The starting design was a 120-residue nanobody that lay across the strands of a YbjN domain-containing protein from Myxococcota, with one loop reaching a neighbouring helix.

Target sequence: MPMRSEKDVEAYLGRLGRRFDTVDVQGAGTSTTFVLRSDKTQAAVAVRVDAPLVVARVDIGEAKSNEPLKLFRLLLEANAGSLIHTSFGLEGDHIVLSAALELENLDFNEFEAVLDEIDLTLAREVPKLRELTQPS

Starting nanobody: QLQLVESGGGLVQPGGSLRLSCAASGFNFVFYSMAWVRQPHGKGLEYIAQIDPGSFFIYYSDSVKGRFTISRDNAKNTLYLQMNSLKPEDTAMYYCAKISQFLGSGPSYKGQGTQVTVSS

Here is the predicted structure of the unmutated complex.
């Protein structure tokens, strides 16, 4: 049974051919973050290895809306409907899209599928979210 | 509590250099694009430089391109602006700003600023 580590996640990113920056969080010598680009939307995607999890996360932007109930309904309906590996949520006052994977048996196809869903979800949902969050 | 604290401003002669710093806390700095914006006295905000979380995409306004360099140290939660070949027109309050990747316009949060004054 192979044990997975941050080196395996880095190798998966290399196989995807994506450029990334590596960040070790100060004071957390066991937690490494890789920052990469979505192929479709140019969004920065952070992939944090924090055993036993790997967390992929994307900042979408401020959840400010003249129609907040409609905005939140859209997010909740996406979570329940089209999203398989990921979910929308709030971090402070920002909408984020995230996924959590178990590190121990993570294979390349699972990792790729999560990143692919992020790409497709950003392309599909950001235009709708932009309409609902335009400044007045 | 979210905080952005700018420092490094001051009085400098034309042609001089300054390095601004911005200490960030209270949010996951590595997730967010960051920007330097400035406000000359009596004028609106001008976006002058921005940098994405991975430093893959860096933007400069025409007014500062070639003279200013934005950078970030994600391990230290710090944003920087190296300003070279300063001109009197660069005199302004400089703000560090957290920005959205896709939604809205303008900064979602900015600090209290640091004054840069360029004069003989």
């Amino acid at each position: 049974m192979p044990m997975r580590s941050e080196k395996d996640v880095e190798a998966y990113l290399g196989r995807l051919g994506r450029r990334f920056d590596t960040v070790d969080v100060q004071g957390a010598g066991t937690s490494t973050t890789f920052v990469l680009r979505s192929d479709k939307t140019q969004a920065a995607v952070a992939v944090r290895v924090d055993a036993p999890l790997v967390v992929a996360r994307v900042d979408i932007g401020e959840a400010k809306s003249n129609e907040p109930l409609k905005l939140f309904r859209l997010l909740l309906e996406a979570n329940a409907g089209s999203l398989i590996h990921t979910s929308f949520g709030l971090e402070g006052d920002h909408i984020v899209l995230s996924a959590a994977l178990e590190l121990e048996n993570l294979d390349f196809n699972e990792f790729e599928a999560v990143l692919d869903e992020i790409d497709l979800t950003l392309a599909r949902e950001v235009p709708k979210l932009r309409e609902l969050t335009q400044p007045s | 509590q979210l905080q952005l604290v700018e420092s490094g401003g001051g009085l400098v002669q034309p042609g001089g250099s300054l390095r601004l710093s911005c200490a960030a806390s209270g949010f996951n700095f590595v997730f967010y694009s960051m920007a330097w914006v400035r406000q000359p006295h009596g004028k609106g905000l001008e976006y002058i430089a921005q940098i994405d979380p991975g430093s893959f995409f860096i933007y400069y306004s025409d007014s500062v391109k070639g003279r200013f360099t934005i950078s970030r140290d994600n391990a230290k939660n710090t944003l920087y602006l190296q300003m070279n070949s300063l001109k009197p027109e660069d005199t302004a309050m400089y703000y560090c700003a957290k920005i959205s990747q896709f939604l809205g316009s303008g900064p979602s949060y900015k600090g209290q600023g640091t004054q840069v004054t360029v004069s003989s």

Residues are numbered sequentially along each chain, not by an antibody scheme. All structures and binding changes described here were computed, not observed in experiments.

In the nanobody's first binding loop, CDR1, F31 rested on target A46 and R57, while N28 and Y32 hydrogen-bonded to target E91. In CDR2, P53 met target A44, and F56 and F57 gathered around target R37. In CDR3, Q101 hydrogen-bonded to the target backbone at A44 and D59, while F102 and L103 lay between target I60 and the helix bearing V126, L129 and R130. Each variant was made from the running best, initially this design, and compared with it.

## Variant 1: Q101G

The replacement Q101G in CDR3 reduced predicted binding. Glutamine had lain against target A43 and bonded to the backbone of A44 and D59. Glycine has no side chain to do this, which may explain why the variant could not be placed reliably on the target. The starting design was kept.

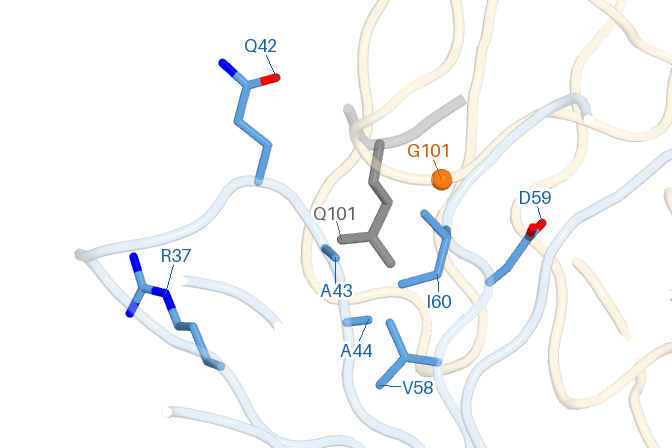
Q101G near target A43, A44 and D59, with the old side chain in gray, the new residue in orange and target residues in blue. The close-ups each come from a single predicted structure, whose polar contacts are dashed; the text goes by what most predictions agree on, which may be fewer bonds.

## Variant 2: S100G

Predicted binding was greatly improved by S100G, which became the running best. Serine had touched target G61 and bonded to the backbone of E62, whereas glycine only grazed this area. Elsewhere, binder Q101 exchanged its bond to target D59 for a backbone pairing with I60, binder F56 and F57 gained contact with target A44 and A43 respectively, and binder N28 lost its bond to target E91. Removing serine probably let the loop settle differently, benefiting its neighbours.

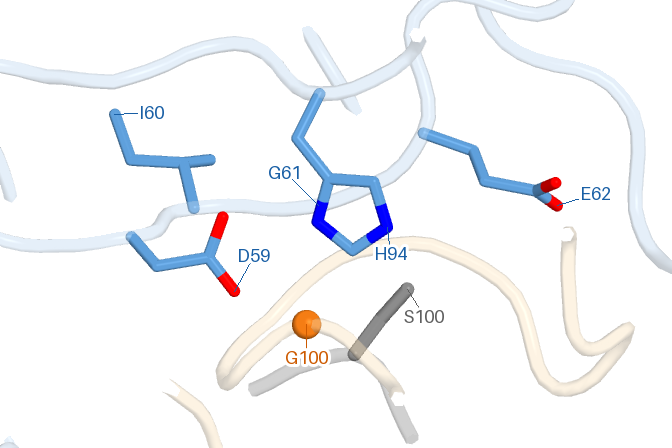
S100G beside target D59, I60, G61, E62 and H94.

## Variant 3: Q101Y

With Q101Y, predicted binding was greatly reduced. Glutamine had linked the loop to target A44 and I60, and with tyrosine no dependable arrangement emerged. A rigid ring presumably could not reproduce the bonding geometry of a slender amide, so glutamine stayed.

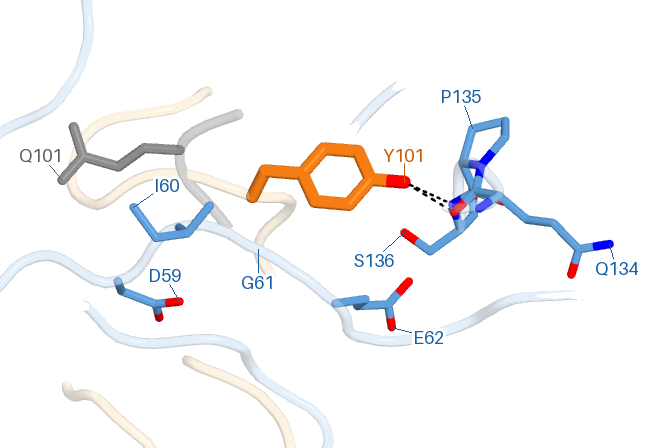
Q101Y with target D59 to E62 and Q134 to S136.

## Variant 4: N28D

In CDR1, N28D improved predicted binding. Asparagine had only brushed target R48, but aspartate formed a salt bridge with it. The two side chains are almost the same size, so the gain most likely came from setting a negative charge beside the arginine. The running best now carried N28D+S100G.

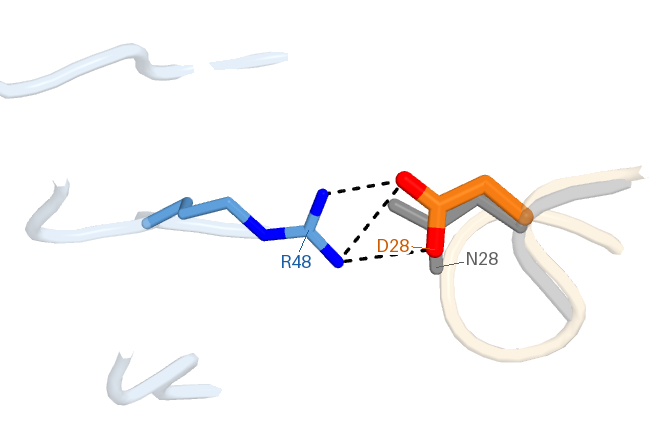
N28D next to target R48.

## Variant 5: P53Y

The CDR2 replacement P53Y greatly reduced predicted binding and was discarded. Tyrosine kept proline's contact with target A44, added V35 and A46, and bonded to the backbone of D59. Binder Q101 and S108 gained contacts too. These additions do not explain the loss, though proline may have supported a loop shape that tyrosine could not.

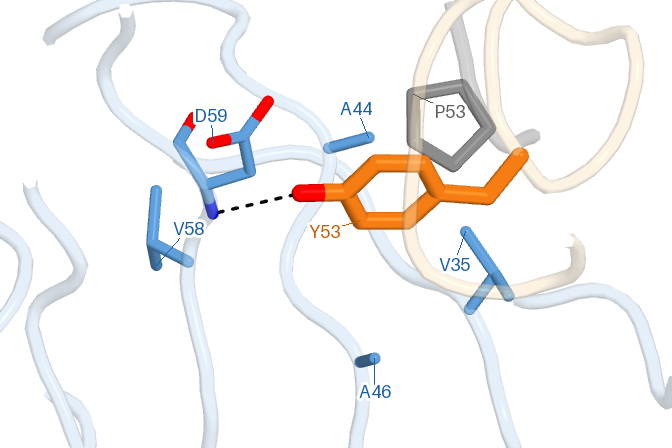
P53Y among target V35, A44, A46 and D59.

## Variant 6: S105L

Predicted binding was essentially unchanged by S105L. This CDR3 serine had no persistent partner, and leucine merely skimmed target T133 and P135. A hydrophobic side chain helps mainly when buried, and this one probably remained too exposed. It was not adopted.

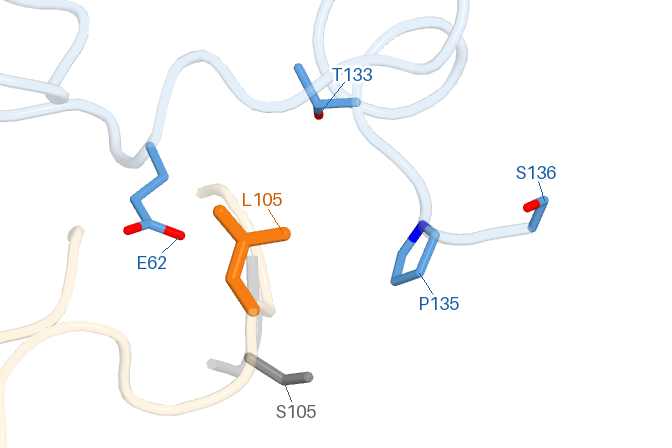
S105L near target E62, T133 and P135.

## Variant 7: K98V

At the base of CDR3, K98V left predicted binding about the same. Lysine and valine each made only glancing contact with target H94, suggesting that neither length nor positive charge contributed much here. The running best kept lysine.

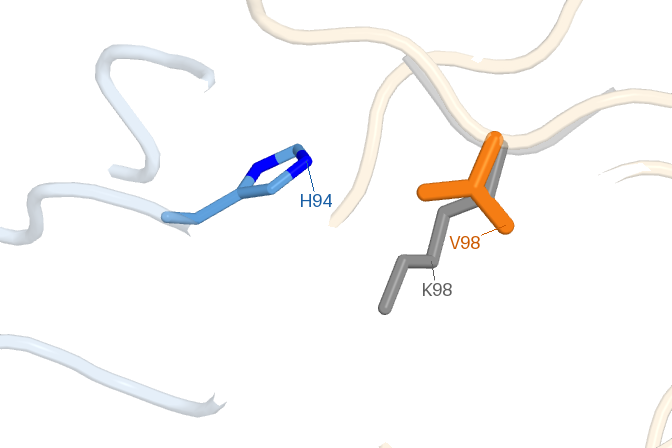
K98V beside target H94.

## Variant 8: F31L

F31L made no appreciable difference to predicted binding and was not carried forward. Phenylalanine had covered target A46, R48 and R57, while leucine lay against R57, V58 and D59. Binder D28 gained a salt bridge to target R57 and binder Q101 a bond to the target D59 backbone, but binder D52 lost contact with target A44. The smaller hydrophobic residue apparently supported a different but equivalent fit.

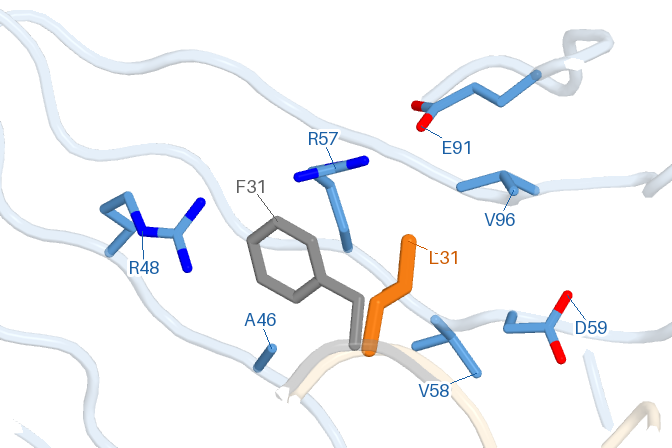
F31L among target A46, R48, R57, V58 and D59.

## Variant 9: Q101V

Predicted binding was sharply reduced by Q101V, and the variant was dropped. It had no trustworthy position on the target. Valine is short, branched and nonpolar, so its side chain could not replace glutamine's hydrogen bond to the target A44 backbone, a plausible cause of the loss.

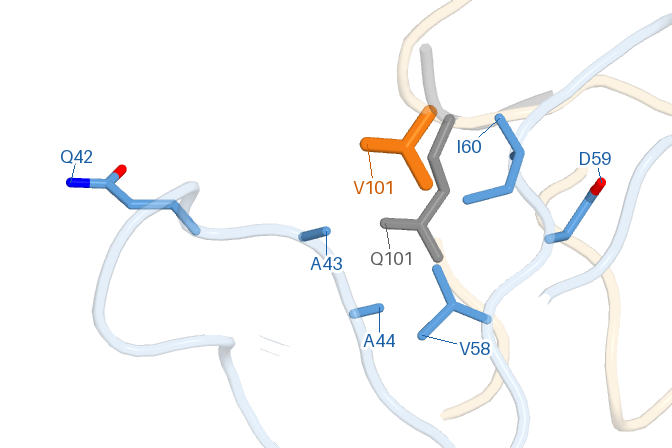
Q101V near target A43, A44, D59 and I60.

## Variant 10: F31N

F31N greatly reduced predicted binding. The ring had rested on target A46, R48 and R57, and with asparagine the complex could not be modelled with confidence. Since leucine had been tolerated, the position seemed to need a sizeable nonpolar group, which suits alanine and the hydrocarbon stems of arginines. Phenylalanine remained.

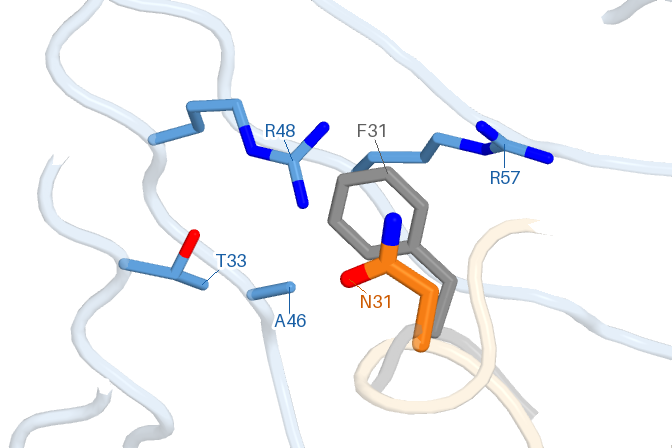
F31N, laid onto the earlier design's pose, with target T33, A46, R48 and R57.

## Variant 11: L103I

With L103I, predicted binding was effectively unchanged. Isoleucine preserved leucine's backbone bond to target I60 and its packing against I60, G61, L129 and R130. It also reached target T133, while binder S105 met target P135. The two isomers appeared to fill the space between strand and helix about equally well, and leucine was retained.

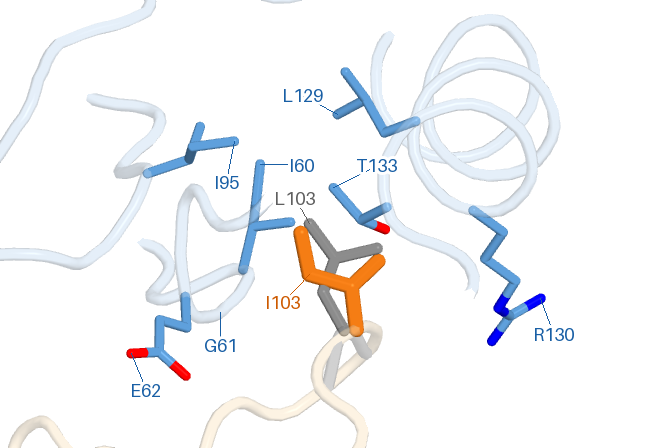
L103I with target I60, G61, L129, R130 and T133.

## Variant 12: G54N+F56W

Together, G54N+F56W in CDR2 greatly reduced predicted binding, and neither was kept. Where glycine had made little contact, asparagine bonded to target D21 and R37 and touched V35. Tryptophan also bonded to target D21 and kept R19 and R37, but lost phenylalanine's contacts with V35, L36 and A44.

The nanobody shifted, and its D52, F57 and F102 parted from target A44, A43 and L122 respectively. Added bulk may have disturbed more packing than the new bonds could repay, although the effects of the two replacements could not be separated.

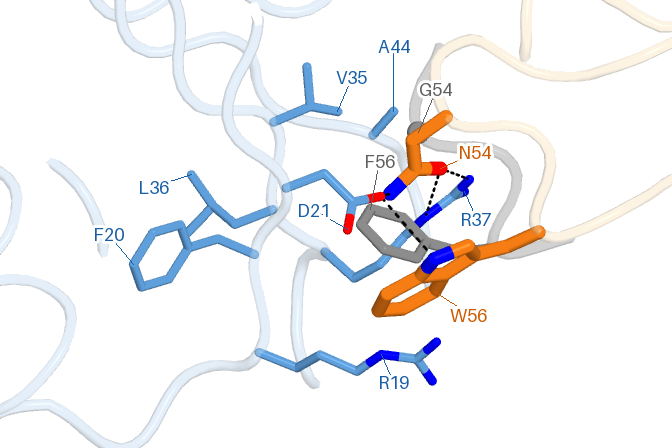
G54N+F56W near target R19, D21, V35, L36, R37 and A44.

## Variant 13: F57Y

Predicted binding held steady with F57Y. The ring still lay against target R37, Q42 and A43, and tyrosine added hydrogen bonds to D39 and the backbone of S38. Polar groups must give up water to bond with each other, which may have cancelled the benefit. The running best did not change.

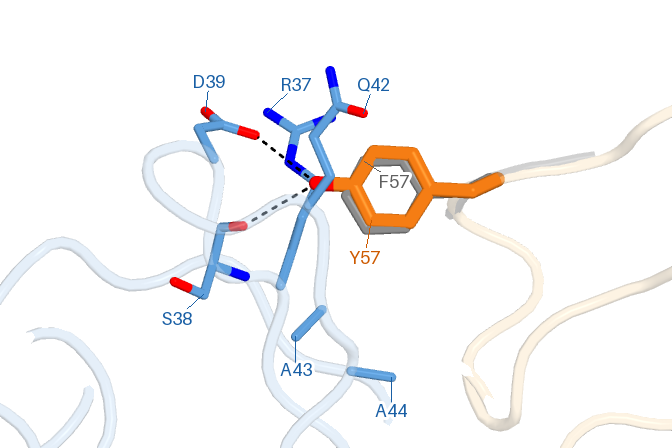
F57Y alongside target R37, S38, D39, Q42 and A43.

## Variant 14: Y32H

The CDR1 replacement Y32H left predicted binding much as it was and was not adopted. Tyrosine had bonded to target R57 and E91 and leaned on D59 and H94. Histidine instead both touched and bonded to target D59, with which binder Q101 also gained a backbone pairing. One polar network seemed to substitute for the other.

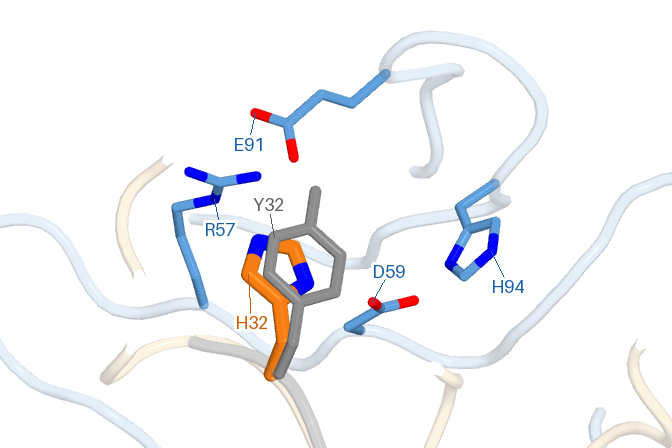
Y32H among target R57, D59, E91 and H94.

## Variant 15: Q101G

Made this time on the N28D+S100G background, Q101G greatly reduced predicted binding and was rejected. Without the side chain that had engaged target A44, the nanobody's placement was again uncertain. The penalty was larger than in the starting design, perhaps because consecutive glycines at 100 and 101 left the loop too flexible.

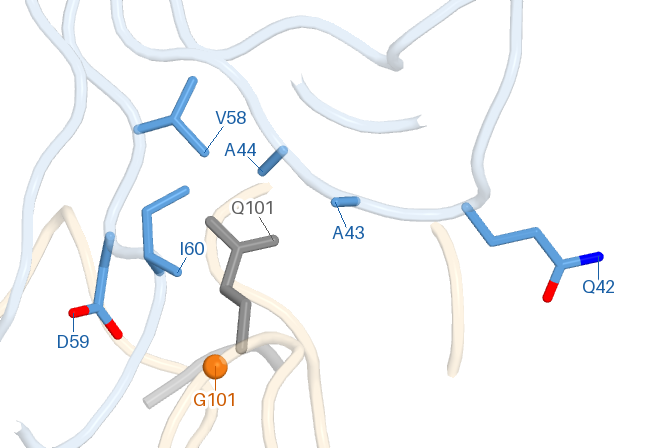
Q101G with target Q42 to A44 and V58 to I60.

## Variant 16: S105N

Predicted binding was practically unchanged after S105N. Serine had lacked a stable contact, and asparagine came only lightly against target T133, Q134 and P135. As with leucine, the side chain seemed too peripheral to matter, and serine stayed.

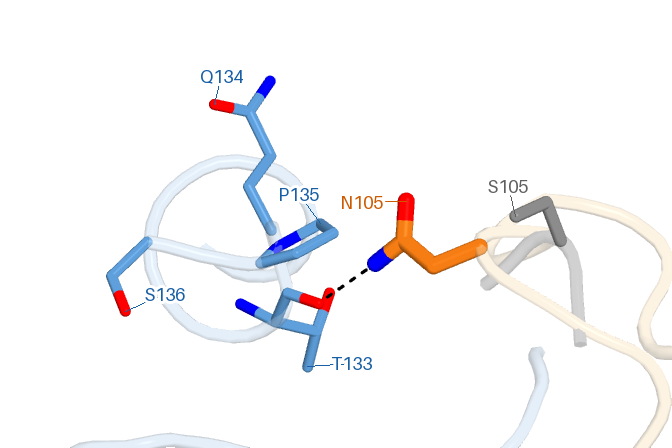
S105N near target T133, Q134, P135 and S136.

## Variant 17: G100Y+L103Y

The CDR3 pair G100Y+L103Y improved predicted binding and entered the running best. Binder Y100 lay against target G61, E62 and H94, where glycine had offered almost nothing. Binder Y103 kept leucine's packing partners, added target E62 and T133, and paired its backbone with E62 instead of I60. Binder Q101 lost its packing against target A44 but gained bonds to D59, and the backbone of binder S105 bonded to target E62.

Broader packing and more backbone bonding probably produced the gain, but neither tyrosine could be credited alone. The result also showed that position 100 did not have to be small.

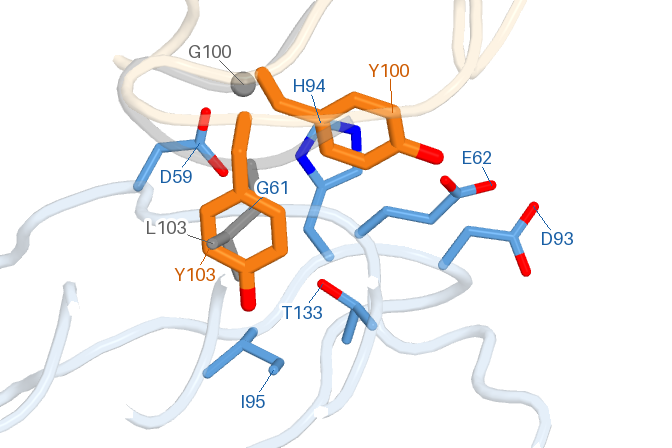
G100Y+L103Y among target D59, G61, E62, H94 and T133.

## Variant 18: D28W+Q101F

Predicted binding was greatly reduced by D28W+Q101F, so the running best stood. The pair removed both the charge that met target R48 and the amide that bonded to the target backbone, and no convincing complex resulted. Earlier results at binder position 101 made Q101F a likely contributor, but the share of each replacement was unknown.

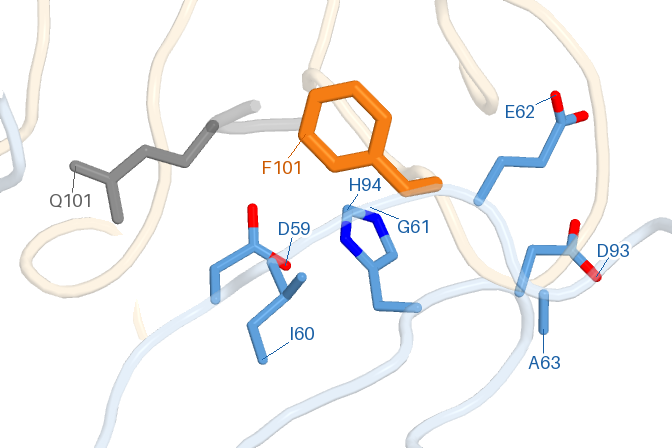
Q101F in the double variant, laid onto the earlier design's pose, with target D59 to A63, D93 and H94.

## The final design and what the target favors

The best design overall was variant 17, carrying N28D+S100Y+L103Y relative to the start. Its predicted binding was greatly improved over the starting design, and its interface was modelled with confidence.

Final nanobody: QLQLVESGGGLVQPGGSLRLSCAASGFDFVFYSMAWVRQPHGKGLEYIAQIDPGSFFIYYSDSVKGRFTISRDNAKNTLYLQMNSLKPEDTAMYYCAKIYQFYGSGPSYKGQGTQVTVSS

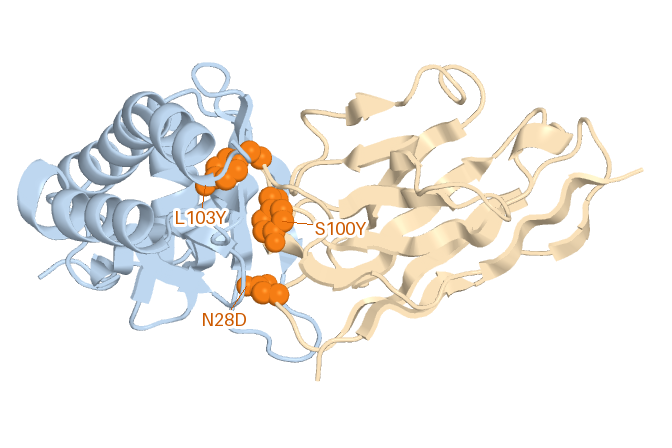
The whole final complex, with the target in pale blue, the nanobody in pale orange and side chains that differ from the start as orange spheres.

The predictions favor a binder whose CDR3 hydrogen-bonds along the target backbone from D59 to E62. Glutamine at binder position 101 appears central, also reaching target A44. Beside it, F102 and a large residue at 103 cover target I60 and the adjacent helix. Leucine and isoleucine served equally at 103, glycine outperformed serine at 100, and tyrosines at both positions together did better still.

In CDR1, the predictions favor a negative charge at 28, facing target R48, and a hydrophobic residue such as phenylalanine or leucine at 31. Either tyrosine or histidine suits 32. In CDR2, they favor keeping P53 and the combination of G54 and F56, with phenylalanine or tyrosine at 57 against target R37. Binder positions 98 and 105 were indifferent to the replacements tried.

The changes to avoid, by these predictions, are replacing binder Q101, putting a small polar residue at 31, and adding bulk in CDR2 at 53 or at 54 and 56 together. Extra contacts alone did not ensure better predicted binding.